User: The surface this antibody Fv covers is a patch of strands and adjoining loops on the Staphylococcus PBS lyase HEAT-like repeat protein.

Target: MEIKEVTQTPNPNTMKIVLQLSGDDFKPNTYSKVKDDQPDYINEILKIDGIASIFQAMNFISVDKKSDVVWDDLLPKVTDTLNEI

Starting binder: VH: EVKLLESGGGLVQPGGSLKLSCAASGFTFSKYLMNWVRQAPGKGLEWIGEIDNDGSVINYTPSLKDKFIISRDNAKNTLYLQMIKVRSEDTALYYCVRSGKGLFELDSWGQGTLVTVSA VL: QAVVTQESALTTSPGETVTLTCRSSTGAITEYDPVNWVQEKPDHLFTGLIGGISKRFPGVPARFSGSLIGDKAALTITGAQTEDEAIYFCALFYDRFSVFGGGTKLTVL

A model of the two together, with the target as the first chain:
Amino acid sequence: MEIKEVTQTPNPNTMKIVLQLSGDDFKPNTYSKVKDDQPDYINEILKIDGIASIFQAMNFISVDKKSDVVWDDLLPKVTDTLNEI
Amino acid sequence: EVKLLESGGGLVQPGGSLKLSCAASGFTFSKYLMNWVRQAPGKGLEWIGEIDNDGSVINYTPSLKDKFIISRDNAKNTLYLQMIKVRSEDTALYYCVRSGKGLFELDSWGQGTLVTVSA
Amino acid sequence: QAVVTQESALTTSPGETVTLTCRSSTGAITEYDPVNWVQEKPDHLFTGLIGGISKRFPGVPARFSGSLIGDKAALTITGAQTEDEAIYFCALFYDRFSVFGGGTKLTVL
Repeated sequence: MEIKEVTQTPNPNTMKIVLQLSGDDFKPNTYSKVKDDQPDYINEILKIDGIASIFQAMNFISVDKKSDVVWDDLLPKVTDTLNEI
Repeated sequence: EVKLLESGGGLVQPGGSLKLSCAASGFTFSKYLMNWVRQAPGKGLEWIGEIDNDGSVINYTPSLKDKFIISRDNAKNTLYLQMIKVRSEDTALYYCVRSGKGLFELDSWGQGTLVTVSA
Repeated sequence: QAVVTQESALTTSPGETVTLTCRSSTGAITEYDPVNWVQEKPDHLFTGLIGGISKRFPGVPARFSGSLIGDKAALTITGAQTEDEAIYFCALFYDRFSVFGGGTKLTVL
């Protein structure tokens, strides 16, 4: 998947990742667990140790980490996962 | 023509509760995300929250998330705001606002309903 | 807390071009950051003007335009009219919630 931008948010546990997502009438979604009927990229991010949840908007995702981990090691794992899909 | 009409405002005592309504017409309500926004007397605007088209995703301003419950009834073309344990700082005009089809487009505004919190 | 900053007041004259700005405390506003501009007229009449940085909503006069200028969002009124005297709010959409600026009072003399 193509990553357009990665930005900090007002919440230090959340990173915003702008993606090339399709659809004008995009329904927002919240994901907290791996499930069979979810997009594969969502499940692959949720499998990364330290990820708590994902909010999906029209053209970005907000990735929430657990409060006891840091982004320095975690963010590259998320972006590498997205780049491999 | 898009029309949004808020109702249910009035006087309420501190610690009370109140449920606001917004009647929508002129568009397919079930296809649009909806927002509540408020303006206290002499103040600017404060975004309260957004509810998606089927009500399954609701986001609030973080400091307000325990004060309000946003809901919708698509069969009645109605958006709701439940106010919980109101305080004097909740005195404001409350606006129903439609999100447009693009990302974050506050395109249609109601005229507001006044909530006054006084002892 | 995110803070959205606007000029508190600006004065212009009929026929002049005026630019209002909107700044985020979290960093530069880019082409991937949705921005709304909303007009407030007396008494508490709100009209959406622009979304998605530069998209004019239907019915909004062509003299209103949205853009990016450096790291800020901007609303430009080209050929201001006396009826443009109003308060103008910008709003930024963060990860899942929105924040309004304090509003700019525009006086047209």

Numbering runs sequentially along each chain. How is each step judged?

Model: Against the reference, meaning the best design so far. All structures and binding effects here come from computation rather than measurement. Binder residues carry a VH or VL label.

User: Say we engineer VL Tyr32→Asn into the binder. Gain, loss, or no real change?

Model: A predicted loss. In CDR-L1, the tyrosine lies against target Lys4, Glu5 and Val18, while asparagine reaches only Val18. The smaller side chain probably covers too little of these strands.

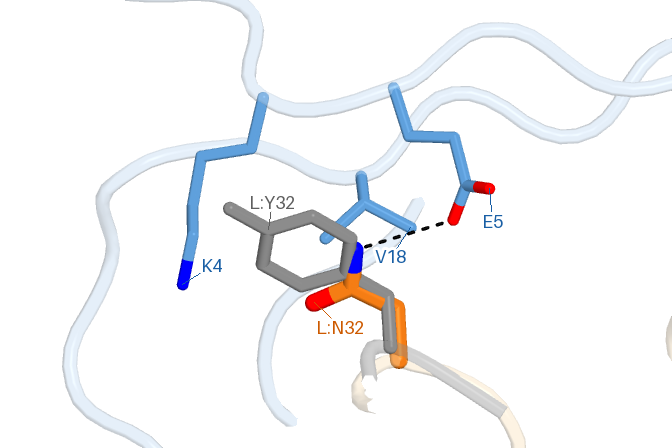
VL Tyr32→Asn, with the old side chain gray, the new one orange, and target Lys4, Glu5 and Val18 blue. Dashes in these pictures mark polar contacts in a single prediction; a bond that most other predictions lack is treated as absent in the text.

User: I'm thinking about VL Arg96→Asn. Worth it?

Model: Probably not; binding is predicted to fall sharply. This CDR-L3 arginine rests on target Phe55 and forms a salt bridge with target Asp64. The variant has no reliable pose, but asparagine plausibly lacks the reach and charge for either role.

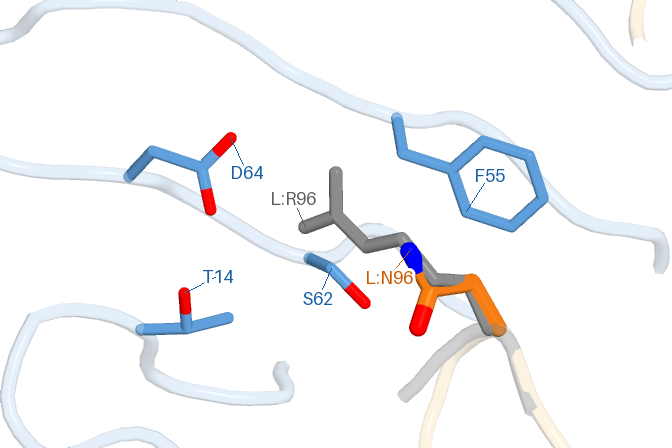
VL Arg96→Asn overlaid on the reference pose, beside target Thr14, Phe55, Ser62 and Asp64.

User: Is the VL Ser98→Asn version a better binder than the reference?

Model: No, it's predicted to be poorer. Neither side chain at this CDR-L3 position touches the target consistently, so the contacts don't explain the loss.

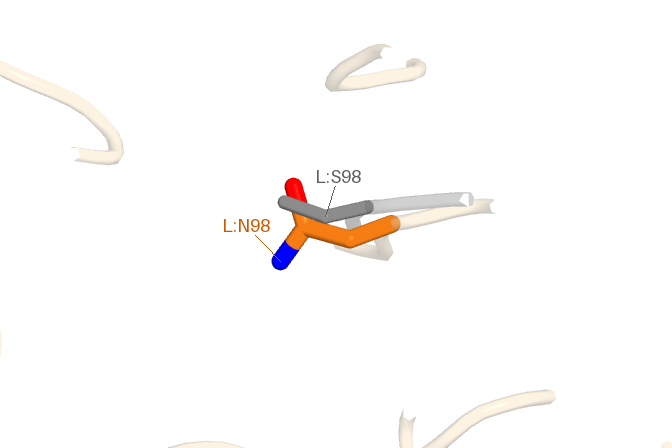
VL Ser98→Asn, with no target residue near enough to draw.

User: Following VH Gly102→Val and VL Arg96→Ser, how does the binder compare?

Model: It's predicted to bind far worse. The CDR-H3 glycine only grazes target Met58, and the variant can't be placed with confidence. Losing the arginine's bridge to target Asp64 is again a likely cause, though the valine may contribute.

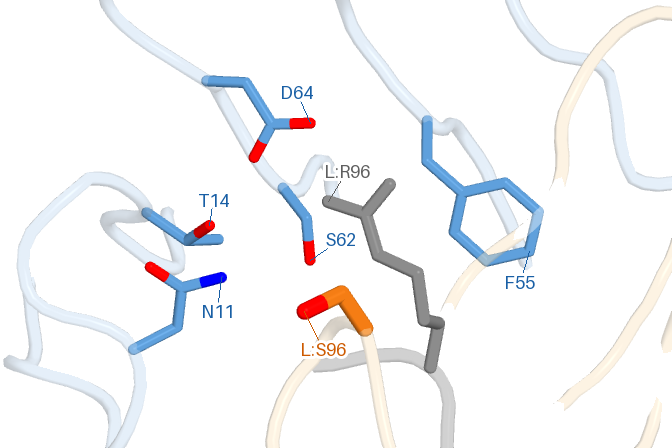
VL Arg96→Ser near target Asn11, Thr14, Phe55, Ser62 and Asp64.

User: Does the VL Asp95→Leu variant hold the target more tightly?

Model: Seemingly not; its predicted grip loosens greatly. This CDR-L3 aspartate sits against target Thr9 and Thr14, with a backbone hydrogen bond to target Ser62. The variant's pose is uncertain, but a hydrophobic leucine may be ill suited to these hydroxyl-bearing neighbours.

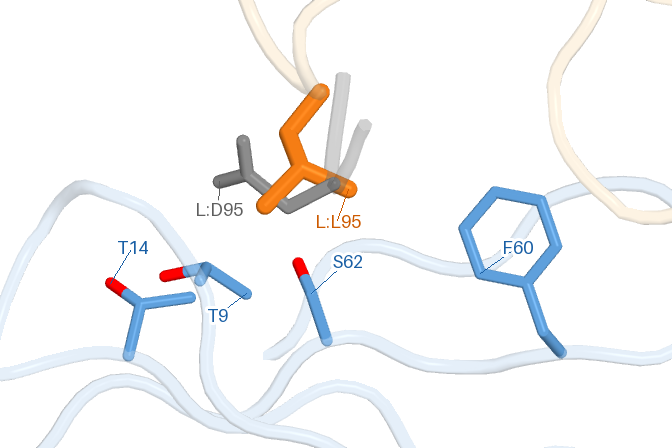
VL Asp95→Leu among target Thr9, Thr14, Phe60 and Ser62.

User: Say we introduce VH Val57→Phe and VH Lys101→Leu. Gain, loss, or neither?

Model: A computed loss. In CDR-H2, phenylalanine keeps valine's contact with target Pro28 and adds neighbouring Asn29 and Thr30. In CDR-H3, lysine's salt bridge to target Asp25 disappears, and leucine finds no lasting partner. That may outweigh the added packing, though the two effects aren't separated.

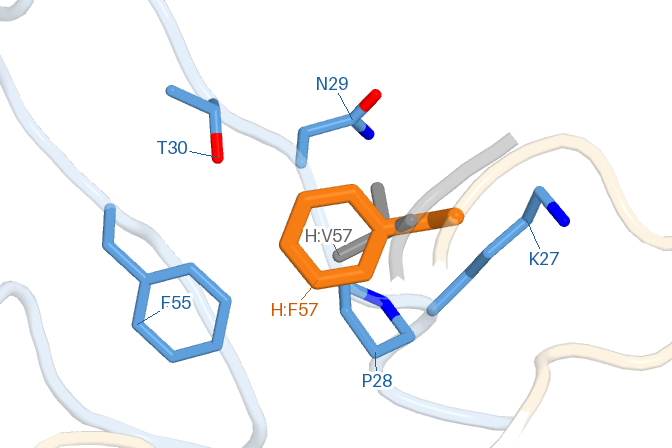
VH Val57→Phe beside target Lys27, Pro28, Asn29, Thr30 and Phe55.

User: Is VL Asp95→Arg worth making?

Model: Probably not; a steep fall in binding is expected. No dependable pose shows what becomes of the contacts with target Thr9, Thr14 and Ser62. Since leucine also fares badly, this site seems to prefer a short polar or acidic side chain.

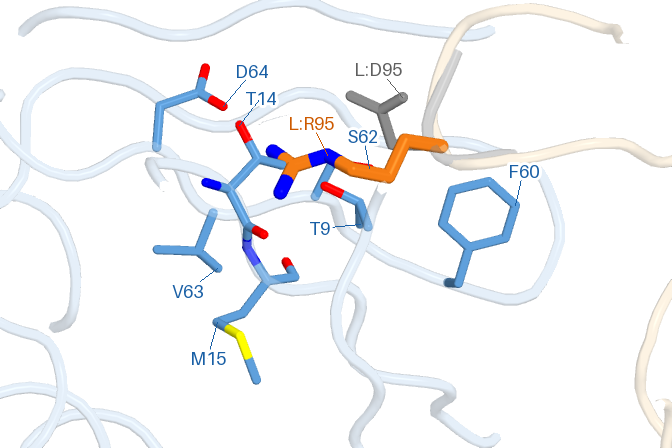
VL Asp95→Arg overlaid on the reference pose, near target Thr9, Thr14, Ser62 and Asp64.

User: Do VH Asp54→Ser and VL Tyr32→Arg make a better binder?

Model: No, a much poorer one is predicted, with no trustworthy pose. Serine cannot reproduce the CDR-H2 aspartate's salt bridge to target Lys27, and arginine would replace an aromatic ring with a positive charge near target Lys4. Either could hurt.

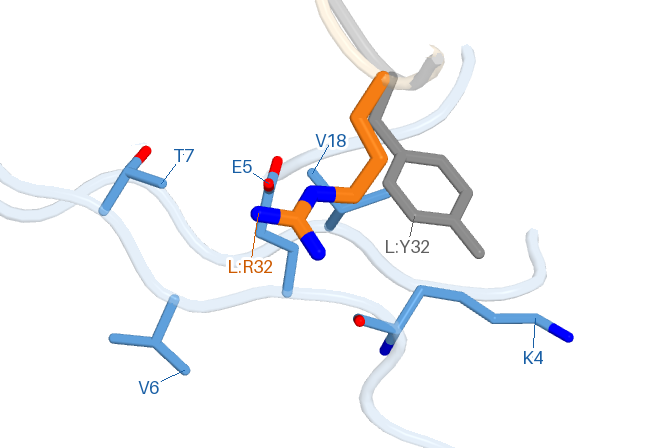
VL Tyr32→Arg overlaid on the reference pose, near target Lys4, Glu5 and Val18.

User: Following VL Tyr94→Val, how does binding compare?

Model: It's predicted to be better, so this becomes the reference. Both side chains touch target Pro10 from CDR-L3. Elsewhere, VL Tyr32 gains a backbone hydrogen bond to target Lys16, VH Ser56 loses its hydrogen bond to target Lys27, and VL Ala2 and VL Phe97 leave target Pro10. The smaller residue may let the binder settle differently.

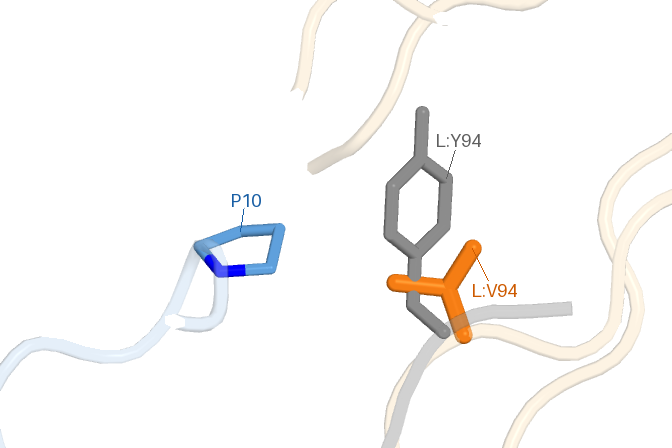
VL Tyr94→Val against target Pro10.

User: Does a variant with VH Asn53→Pro and VH Leu103→Phe hold on more tightly?

Model: Seemingly not; its modelled grip is far looser, and its placement unclear. In the reference, the CDR-H2 asparagine touches target Lys27, and the CDR-H3 leucine meets target Phe26 and Met58. Proline might distort its loop, or phenylalanine might crowd the interface.

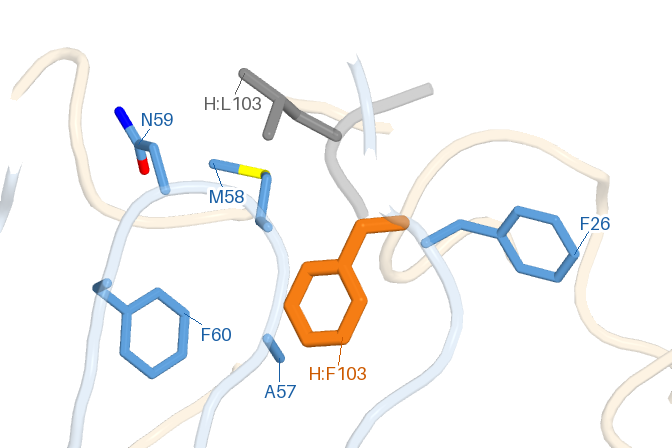
VH Leu103→Phe near target Phe26, Ala57, Met58, Asn59 and Phe60.

User: Suppose we make VH Val57→Ile and VH Phe104→Gln. Gain, loss, or no real change?

Model: A predicted loss. Isoleucine meets target Asn29 and Thr30 instead of Pro28, while glutamine gives up the CDR-H3 phenylalanine's contact with target Met58. VH Asp52, VL Phe93 and VL Asp95 also slip away from target Pro28, Met58 and Thr9, respectively. The cost may lie in this wider loosening.

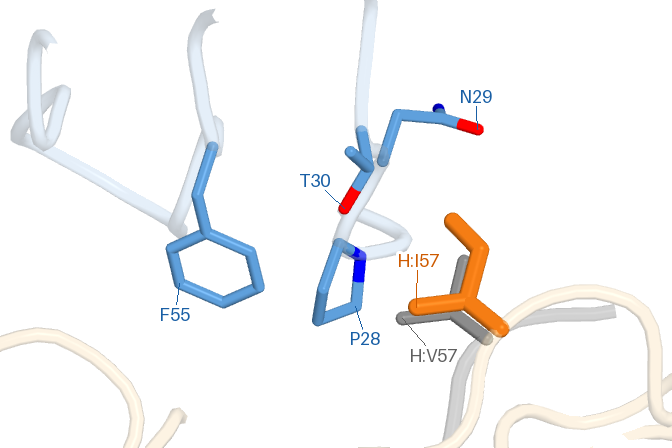
VH Val57→Ile beside target Pro28, Asn29, Thr30 and Phe55.

User: I'm considering VH Asn59→Ile with VL Val94→Glu. Worth it?

Model: Not for binding; no real change is expected, and the reference stays. In CDR-H2, isoleucine leans on target Phe55, which asparagine only brushes. Glutamate keeps the contact with target Pro10, but VL Asp95 loses target Thr9. These effects may be small or may cancel.

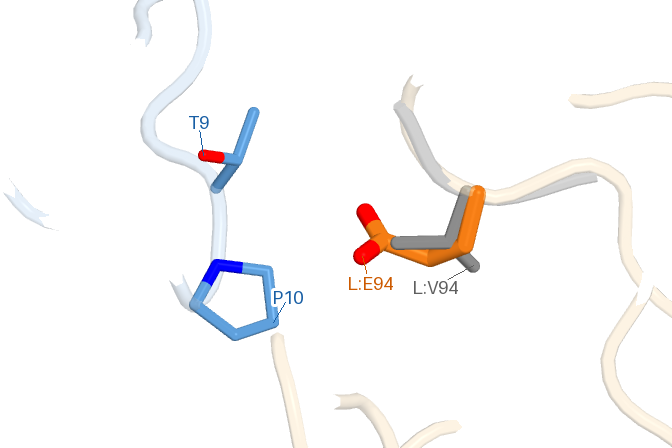
VL Val94→Glu beside target Thr9 and Pro10.

User: Is the version with VH Gly100→Leu and VH Leu103→Gln a better binder?

Model: Yes, it's predicted to be, and both CDR-H3 changes carry forward. VH position 100 has no stable target contact before or after. At VH position 103, packing against target Phe26 and Met58 dwindles to a light touch on Met58. Meanwhile, VH Ser56 regains its hydrogen bond to target Lys27, and VH Val57 reaches target Asn29. The local contacts don't explain the gain, which may be indirect.

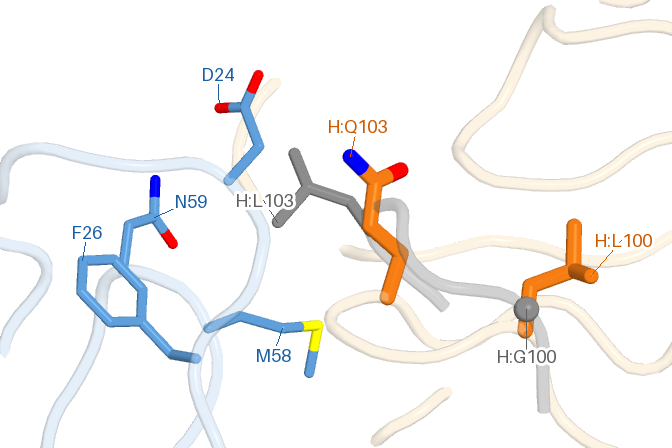
VH Leu103→Gln and VH Gly100→Leu, with target Asp24, Phe26, Met58 and Asn59.

User: After VL Tyr32→Ile and VL Phe93→Leu, how does the binder compare?

Model: It's expected to bind far worse. The tyrosine spans target Lys4, Glu5 and Val18 and has a backbone hydrogen bond to target Lys16; the CDR-L3 phenylalanine meets target Met58 and Phe60. No convincing pose emerges, but smaller aliphatic residues may fail to replace these broad rings.

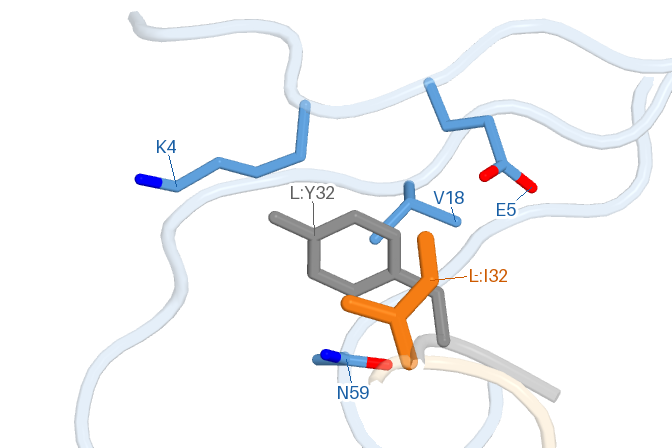
VL Tyr32→Ile overlaid on the reference pose, with target Lys4, Glu5, Val18 and Asn59.

User: Does the variant with VH Asp52→Asn and VH Phe104→Asn grip more tightly?

Model: Seemingly yes; predicted binding improves, and both changes are kept. In CDR-H2, VH Asn52 still touches target Pro28 and hydrogen-bonds to its backbone, replacing the salt bridge to target Lys27. VH position 104 lets go of target Met58, but VH Gln103 now hydrogen-bonds to that residue's backbone and touches target Ala57.

VH Asn53 also meets target Lys27, and VL Asp33 no longer sits near the like-charged target Glu5. Together, these shifts may outweigh VH Ser56 and VH Val57 losing target Lys27 and Pro28, respectively. Neither change can be credited alone.

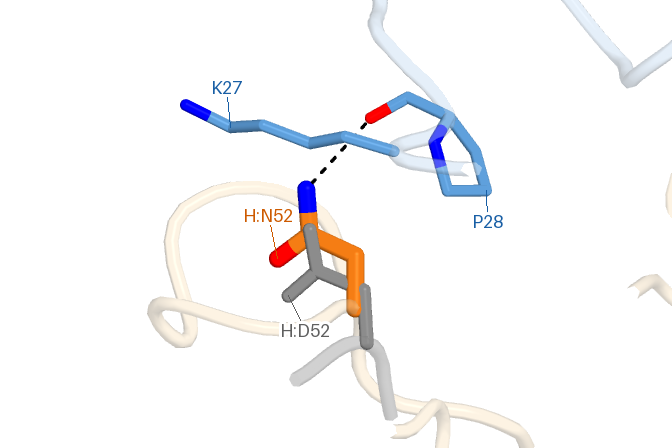
VH Asp52→Asn beside target Lys27 and Pro28.

User: Which design comes out best overall?

Model: The one combining VL Tyr94→Val with VH Asp52→Asn, Gly100→Leu, Leu103→Gln and Phe104→Asn. It's predicted to bind far better than the start, with moderate confidence in its modelled interface.

Final binder: VH: EVKLLESGGGLVQPGGSLKLSCAASGFTFSKYLMNWVRQAPGKGLEWIGEINNDGSVINYTPSLKDKFIISRDNAKNTLYLQMIKVRSEDTALYYCVRSLKGQNELDSWGQGTLVTVSA VL: QAVVTQESALTTSPGETVTLTCRSSTGAITEYDPVNWVQEKPDHLFTGLIGGISKRFPGVPARFSGSLIGDKAALTITGAQTEDEAIYFCALFVDRFSVFGGGTKLTVL

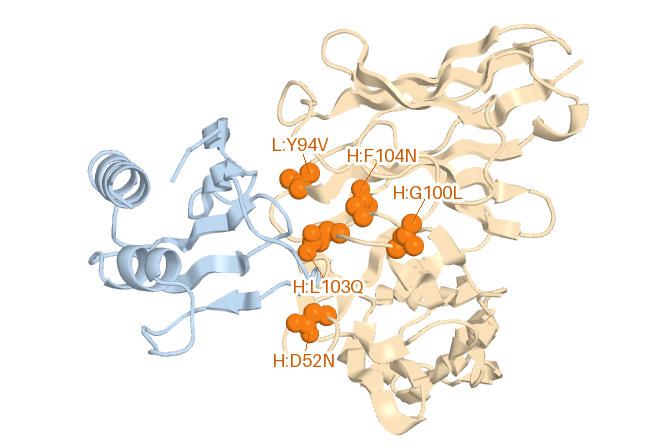
The final complex, with the target pale blue, the binder pale orange, and side chains differing from the start as orange spheres.

User: What does this target want from a binder?

Model: The predictions most clearly favor three VL residues: long, positive Arg96 at target Phe55 and Asp64; short, acidic Asp95 at target Thr9 and Ser62; and aromatic Tyr32 across target Lys4, Glu5 and Val18. Beside target Pro10, they prefer valine to tyrosine at VL position 94. The best design also retains VL Phe93 against target Phe55 and Phe60, with acidic VL Asp33 and VH Asp54 facing target Lys16 and Lys27.

In VH, they favor amides at positions 52 and 103 that hydrogen-bond to the target's loop backbone, though each arrives with a companion change. They argue against shortening and neutralizing VL Arg96, putting leucine or arginine at VL position 95, removing the ring of VL Tyr32, or assuming that a residue without steady contacts, such as VL Ser98, is free to change.